# Designing an antibody Fv against a HigA antidote protein

The target is a bacterial addiction module antidote protein of the HigA family.

Target sequence: MTINRNELSQLDFTDVADPAAPQQRPIHPGEILLEDFMKPLRLSASALAIALGVPAPRINDIVRERRAVTPGTALRLARYFGTSPEFWMGLQISYDLKIAAMAEAVALERISPIAA

Starting Fv, with each chain numbered sequentially: VH: QVQLVQSGAEVKKPGSSVKVSCKASGYSFSEGWISWVRQAPGQGLEYLGYILSDGVGTNYNDKFKGRVTITADKSTSTAYMELSSLRSEDTAVYYCARKIQLFLKPEIFVWGQGTMVTVSS VL: DVVMTQSPLSLPVTLGQPASISCRSSQSLQYRYRYSDLYWFQQRPGQSPRRLIYKVSKLASGVPDRFSGSGSGTDFTLKISRVEAEDVGVYYCMQQRAVTRTFGQGTKLEIK

Structure prediction before any mutation:
Amino acid sequence: MTINRNELSQLDFTDVADPAAPQQRPIHPGEILLEDFMKPLRLSASALAIALGVPAPRINDIVRERRAVTPGTALRLARYFGTSPEFWMGLQISYDLKIAAMAEAVALERISPIAA
Amino acid sequence: QVQLVQSGAEVKKPGSSVKVSCKASGYSFSEGWISWVRQAPGQGLEYLGYILSDGVGTNYNDKFKGRVTITADKSTSTAYMELSSLRSEDTAVYYCARKIQLFLKPEIFVWGQGTMVTVSS
Amino acid sequence: DVVMTQSPLSLPVTLGQPASISCRSSQSLQYRYRYSDLYWFQQRPGQSPRRLIYKVSKLASGVPDRFSGSGSGTDFTLKISRVEAEDVGVYYCMQQRAVTRTFGQGTKLEIK
Repeated sequence: MTINRNELSQLDFTDVADPAAPQQRPIHPGEILLEDFMKPLRLSASALAIALGVPAPRINDIVRERRAVTPGTALRLARYFGTSPEFWMGLQISYDLKIAAMAEAVALERISPIAA
Repeated sequence: QVQLVQSGAEVKKPGSSVKVSCKASGYSFSEGWISWVRQAPGQGLEYLGYILSDGVGTNYNDKFKGRVTITADKSTSTAYMELSSLRSEDTAVYYCARKIQLFLKPEIFVWGQGTMVTVSS
Repeated sequence: DVVMTQSPLSLPVTLGQPASISCRSSQSLQYRYRYSDLYWFQQRPGQSPRRLIYKVSKLASGVPDRFSGSGSGTDFTLKISRVEAEDVGVYYCMQQRAVTRTFGQGTKLEIK
């Protein structure tokens, strides 16, 4: 599905992670899901999986930081918890970029930026 | 049209319990969450807690120390808030509120009409 | 444990003039990667509250565009560009930090 310009203006990105925050260790969305949502709500991984209509191993792997939050999972989490789906995708994007930047630091330094 | 209709006013004695209902209509009850908020006469709004619409996940304001229990019945599209061991300072209007997250559309947020609970000796 | 502090607590305004209400949080609402949201509610005398603003600056459906919200971090503002008689009431900010919610103490707007 392609999002046109008018639909883009209606999307809410205000709950994406703050890029001006101090540099931190990469924080997987599974940590946020476990610590900031499941624990305070006393939700088990199996209870959440039933609520989302997904297999329990998917939730377990996310909270163990072995599985990414996909758009399908982000949409389900957003509906259930009342966040935007962009909140979850933003956490995943931030994590993935930090991991990739660390793994590819040398190769990235070889790329000459276009002058500002 | 999304609506929340609450049960009627109640007069209670100290030490008893009250259970306020909040019936949702106009949208699927299995989506979003139901919050409970109170307002003592002449005072501001005070958060009590909420329940996810499936009835499973709950969160409570620790200030009430387990005196508040929030439940939901999906078959009747109704949420409930029970406050036990009532005191005179629990006299307030009790509101439910509902948030439904929509994608590519503005979210829905509505309040119930309020339920006056009076605790008098 | 986020405390929301509003100022002023009482706001007399001349009809047709602008009004501004401040809301300050004890911790940044964009603290780390936590989900946080800021709402503004209006409560007219004798009525249930209604939502004016969500996500700091988004206008709720049916709310006139003379209302606006702004801010970030710990400091947030609700503005009314031209106060009308129907704007009398109490205004509350509320934060939502992941699963918790806290209201400010309210600002009573009155016409002088």

Every structure and effect here is a computed prediction, with nothing measured in the lab.

## 1. Light V99K

What happens when lysine replaces light V99 in CDR-L3? The predicted effect is strongly negative, so the starting design remains the baseline. Valine nestles against target F37, P40 and L41, a hydrophobic stretch of helix. The mutant cannot be placed reliably, plausibly because a long, charged side chain is costly to bury there.

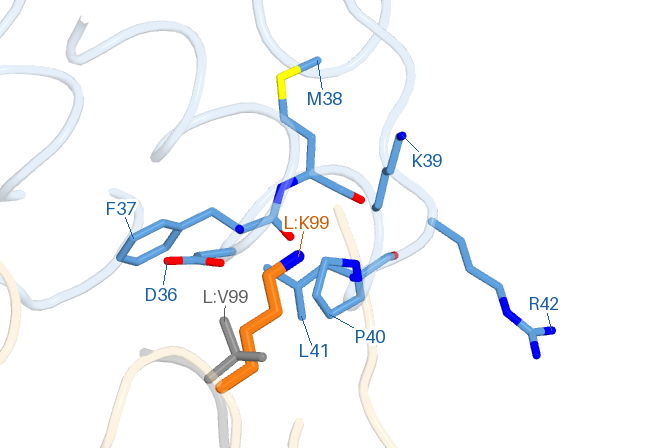
Light V99K laid onto the earlier pose near target F37, P40 and L41, with the old side chain gray, the new one orange and target residues blue. Each close-up shows one of several predicted models, with close polar atoms joined by dashes; the text goes by what most predictions agree on, which may be fewer bonds.

## 2. Light Y31E

How about glutamate for light Y31 in CDR-L1? This mutant is a better predicted binder and becomes the baseline. Neither side chain touches the target consistently, so direct contacts do not explain the gain. The binder shifts, with heavy Q101 leaving target T83 for R79 and light Y35 reaching target S84, which suggests an indirect effect.

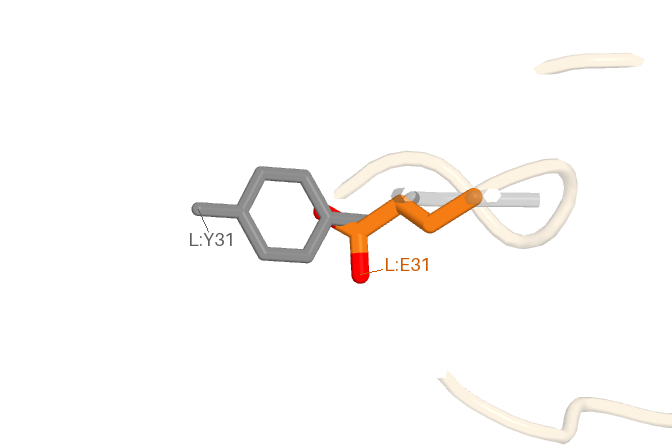
Light Y31E, with the old binder laid onto the new pose and no target residue close enough to draw.

## 3. Heavy D54A + V56L + N59A

What if CDR-H2 becomes more hydrophobic through heavy D54A + V56L + N59A? The result is a far poorer predicted binder, and the baseline stays. Originally, D54 hydrogen-bonds to target Y80, V56 rests on target L43, and N59 grazes target P40 and L41. The mutant has no dependable pose. Losing the hydrogen bond may matter, but the replacements cannot be judged separately.

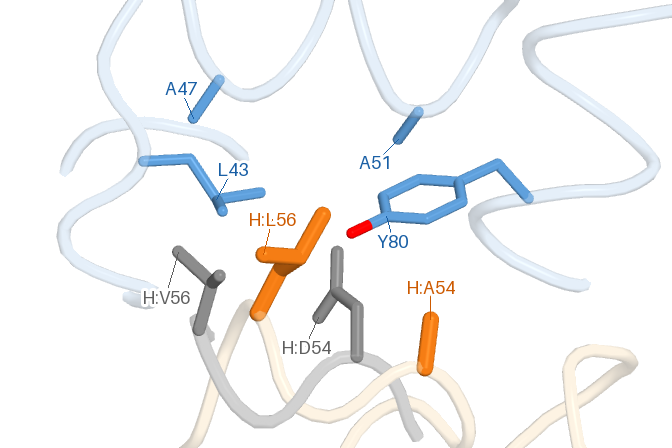
Heavy D54A + V56L beside target L43, A47, A51 and Y80.

## 4. Heavy W33L

What does shrinking heavy W33 in CDR-H1 to leucine do? Predicted binding is essentially unchanged, and tryptophan is kept. Its ring only brushes target Y80, F81 and G82, while leucine brushes F81 alone. In this baseline, there seems to be little packing to lose.

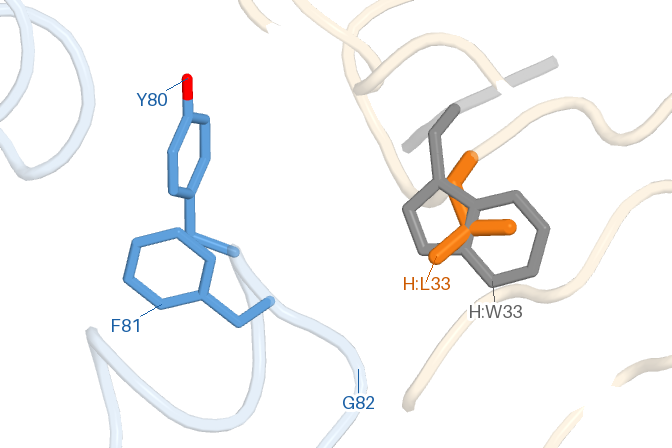
Heavy W33L near target Y80, F81 and G82.

## 5. Heavy D54S

How does serine fare in place of heavy D54? The predicted effect is negative, so aspartate stays. Aspartate both lies against target Y80 and hydrogen-bonds to it, whereas serine hardly reaches it. A carboxylate is a good acceptor for a tyrosine hydroxyl, and a shorter, neutral side chain apparently cannot stand in.

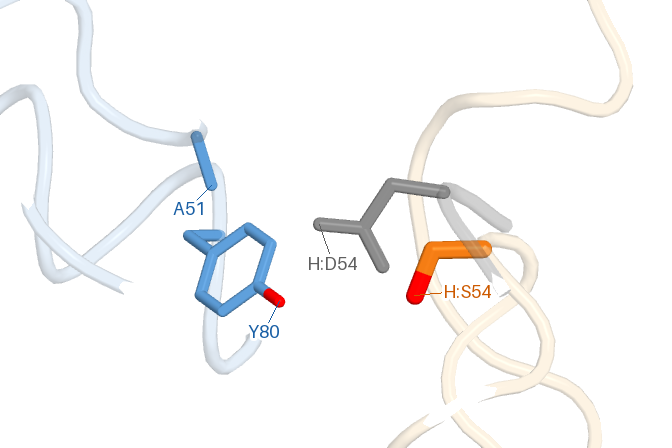
Heavy D54S beside target A51 and Y80.

## 6. Heavy W33L + heavy Q101W + light R34S

What follows from combining heavy W33L + heavy Q101W + light R34S? The mutant is a much poorer predicted binder and is dropped. In a shifted pose, the new CDR-H3 tryptophan spreads over target L75, A78, R79 and T83 through P85, but the backbone hydrogen bond to R79 disappears. In CDR-L1, serine gives up arginine's salt bridge with target D36.

Heavy L33 again just brushes target F81 and was neutral alone, so suspicion falls on the other replacements without separating them. Broader contact at one position evidently does not guarantee a better design.

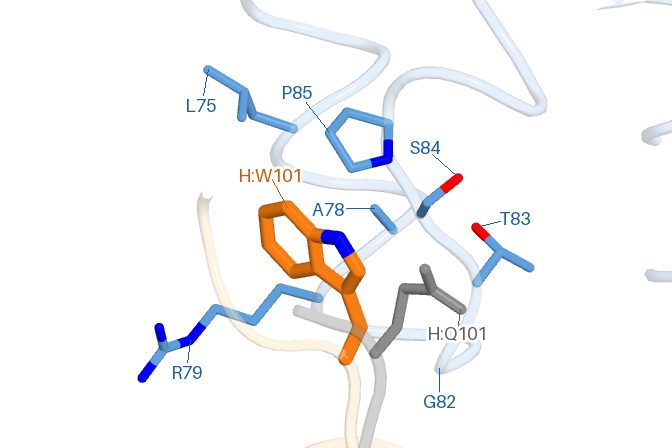
Heavy Q101W near target L75, R79 and P85, with the old binder laid onto the new pose.

## 7. Heavy G57F

What if heavy G57 in CDR-H2 becomes phenylalanine? The predicted effect is negative, and glycine is retained. Glycine skims target L41 and L43, while the ring presses against target R42, L43 and A47. The binder moves, however, and heavy V56 loses target L43. The added bulk may push its neighbour out of place.

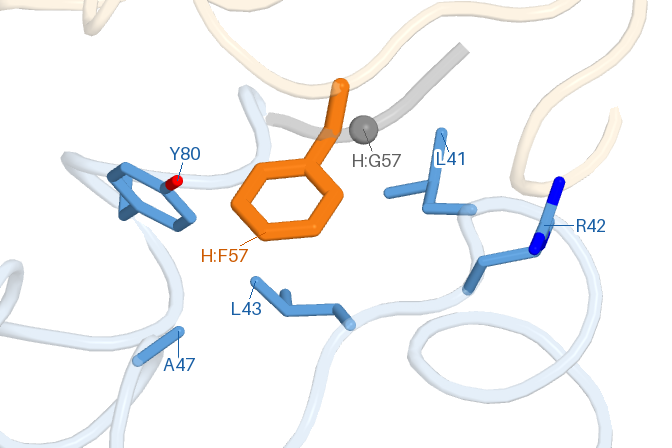
Heavy G57F among target L41, R42, L43 and A47.

## 8. Heavy Y50L

And leucine for heavy Y50, in the same CDR? Here the predicted effect is positive, giving a new baseline. Tyrosine leans on target L41, which leucine scarcely meets. Meanwhile, the heavy T58 backbone gains a hydrogen bond to the target L41 backbone, and heavy N59 gains one to the target P40 backbone. Heavy Q101 also trades target R79 for G82. The smaller side chain probably lets CDR-H2 settle against the end of the target helix.

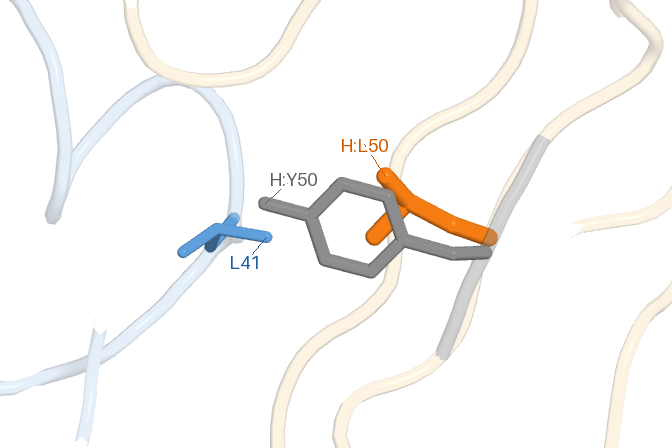
Heavy Y50L next to target L41.

## 9. Heavy T58K + heavy F103W + light Y35F

Where does heavy T58K + heavy F103W + light Y35F lead? It yields a better predicted binder, and all three replacements enter the baseline. Heavy K58 preserves the backbone bond to target L41, and light F35 covers target T83 and F87 as tyrosine did. In CDR-H3, heavy W103 keeps phenylalanine's contact with target L75 and adds P85 and E86, hydrogen-bonding to the latter. Tryptophan's larger ring and NH donor offer a tempting explanation, but no mutant isolates it.

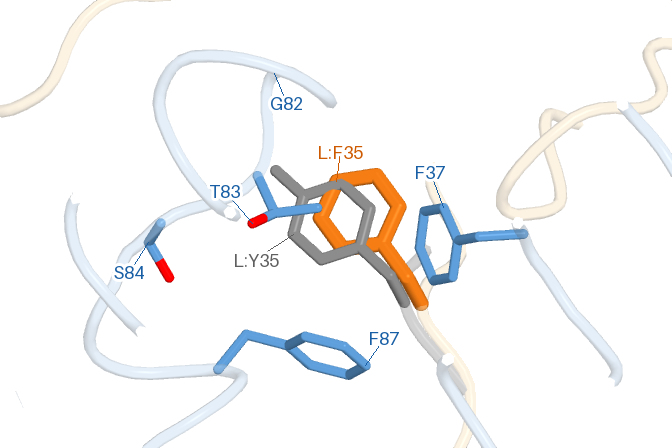
Light Y35F near target F37, T83 and F87.

## 10. Heavy D54N

What happens when heavy D54 becomes asparagine, similar in shape but uncharged? The predicted effect is severely negative, and the baseline holds. Aspartate hydrogen-bonds to target Y80, whereas this mutant finds no convincing placement. Together with the serine result, this suggests that the carboxylate itself matters, although the contacts do not explain why asparagine does so badly.

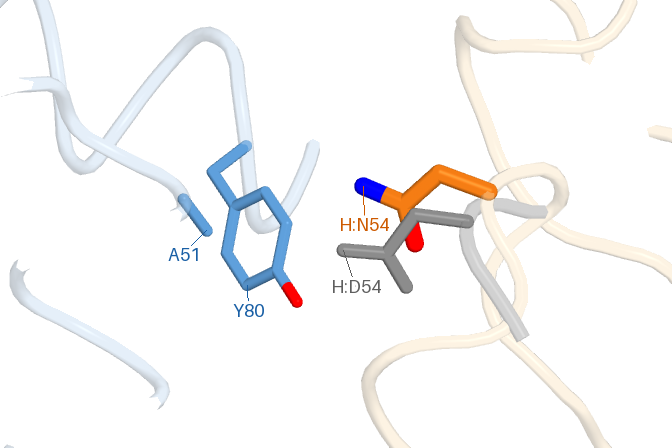
Heavy D54N laid onto the earlier pose, near target A51 and Y80.

## 11. Heavy K58L + light F35H + light V99L

How does the design respond to heavy K58L + light F35H + light V99L? It becomes a far poorer predicted binder, so none is kept. The pose changes, and heavy L58 lacks the backbone bond to target L41. Light H35 retains target F87 but loses T83, while light L99 meets target F37 and L41 instead of P40 and L41. Heavy N59 and W103 lose their hydrogen bonds too. Since leucine can make the same backbone bond as lysine, that loss probably reflects the changed fit, which any of the replacements could cause.

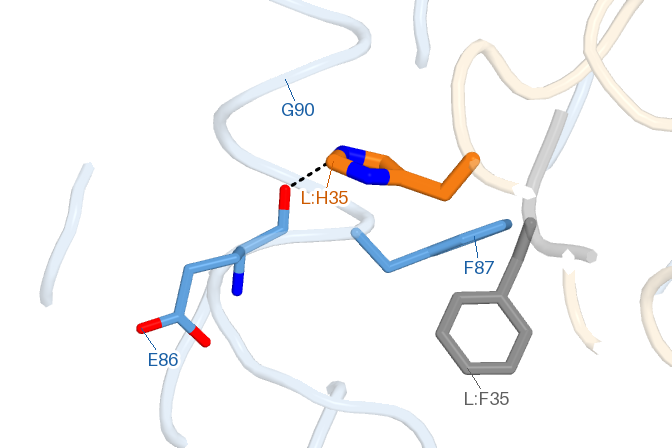
Light F35H near target E86, F87 and G90, with the old binder laid onto the new pose.

## 12. Light Y33R

What does arginine do in place of light Y33 in CDR-L1? The predicted effect is neutral, and tyrosine stays. Tyrosine sits against hydrophobic target I27, I32 and L91. Arginine keeps I27 and L91, adding a salt bridge to target D15 and a hydrogen bond to target S94. It also approaches target K98, whose positive charge may offset those gains.

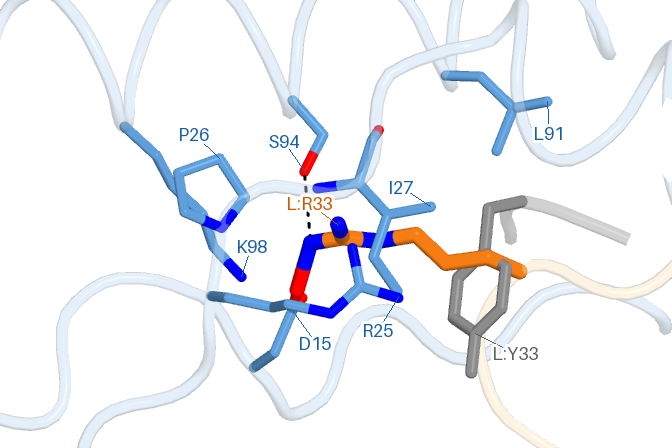
Light Y33R among target D15, I27, L91, S94 and K98.

## 13. Heavy G57M

How does a flexible methionine fare at heavy G57? This mutant is a poorer predicted binder and is set aside. Methionine makes fuller contact with target L41 and L43 than glycine does, but the binder shifts. Heavy D54 and V56 lose their packing, and heavy K58 loses its backbone bond. As with phenylalanine, a large side chain here seems to disturb the surrounding loop.

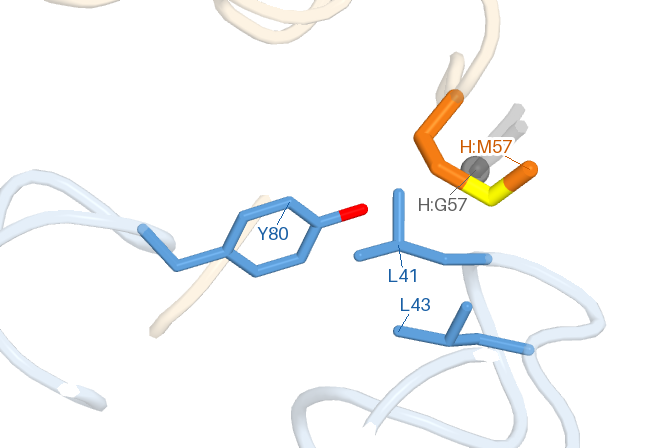
Heavy G57M beside target L41, L43 and Y80.

## 14. Light Y33M

What about methionine at light Y33? Predicted binding stays about level, leaving the baseline unchanged. In an altered pose, methionine holds target L91 while exchanging I27 and I32 for A17 and S94. All three side chains tried here reach L91, which may explain the position's tolerance.

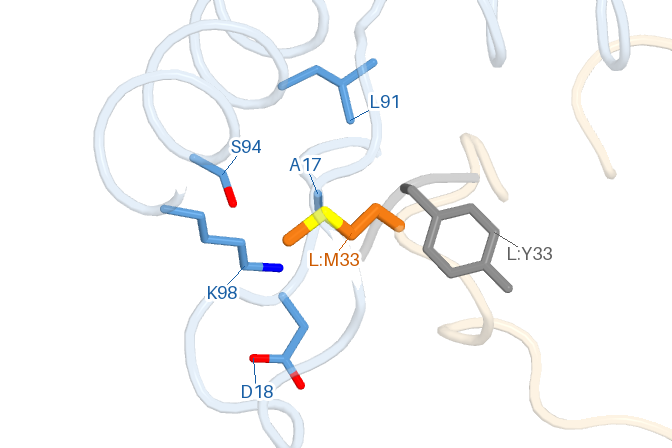
Light Y33M near target A17, L91 and S94, with the old binder laid onto the new pose.

## 15. Heavy K58W + N59F + Q101N

What comes of heavy K58W + N59F + Q101N, which puts two aromatics in CDR-H2? The predicted effect is strongly negative, and the mutant is discarded. Heavy positions 58 and 59 abandon their hydrogen bonds to target L41 and P40. Tryptophan lands on target G82, T83 and S84, and phenylalanine on target F37 and F87. Heavy position 101 leaves target G82, and heavy W103 loses its bond to target E86. The interface appears substantially rearranged, with no single replacement identifiable as the cause.

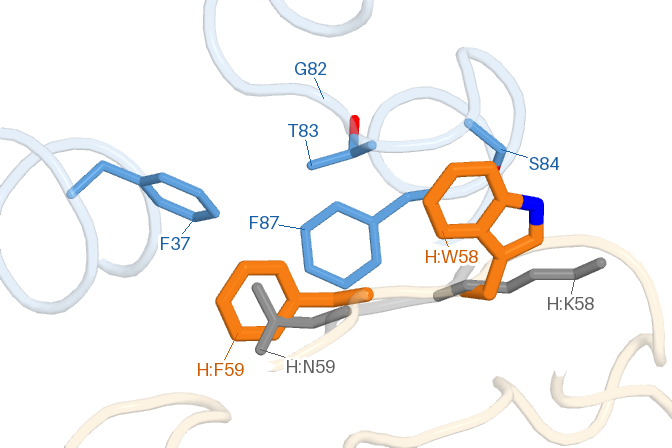
Heavy K58W + N59F near target F37, T83, S84 and F87, with the old binder laid onto the new pose.

## The resulting design

The best design is mutant 9, carrying heavy Y50L + T58K + F103W and light Y31E + Y35F. It is a far better predicted binder than the start, with an interface modelled at moderate confidence.

Final sequence: VH: QVQLVQSGAEVKKPGSSVKVSCKASGYSFSEGWISWVRQAPGQGLEYLGLILSDGVGKNYNDKFKGRVTITADKSTSTAYMELSSLRSEDTAVYYCARKIQLWLKPEIFVWGQGTMVTVSS VL: DVVMTQSPLSLPVTLGQPASISCRSSQSLQERYRFSDLYWFQQRPGQSPRRLIYKVSKLASGVPDRFSGSGSGTDFTLKISRVEAEDVGVYYCMQQRAVTRTFGQGTKLEIK

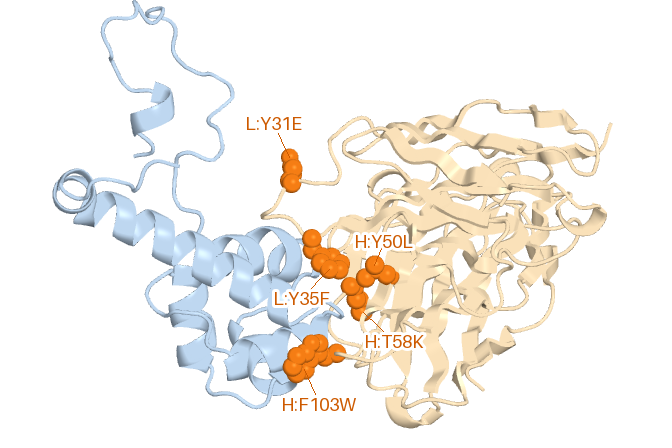
The whole final complex, with the target pale blue, the binder pale orange and side chains that differ from the start as orange spheres.

## What does this target want?

On the heavy chain, the predictions favor aspartate at 54 for target Y80, valine at 56 against target L43, and glycine at 57. They prefer leucine to tyrosine at 50, with positions 58 and 59 bonding to the target backbone at L41 and P40. The best design also places heavy W103 on target L75, P85 and E86, and pairs heavy E31 with target R79. Heavy W33, replaceable earlier, now engages target L41 and F81.

On the light chain, the favored design has glutamate at 31, arginine at 34 opposite target D36, an aromatic ring at 35 on target T83 and F87, and small hydrophobic residues at 98 and 99 along the helix bearing target F37 and L41. Light position 33 accepts varied side chains that reach target L91.

The predictions argue against removing the carboxylate at heavy 54, adding bulk at heavy 57 or putting lysine at light 99. More broadly, they disfavor new packing that comes at the expense of CDR-H2's existing contacts.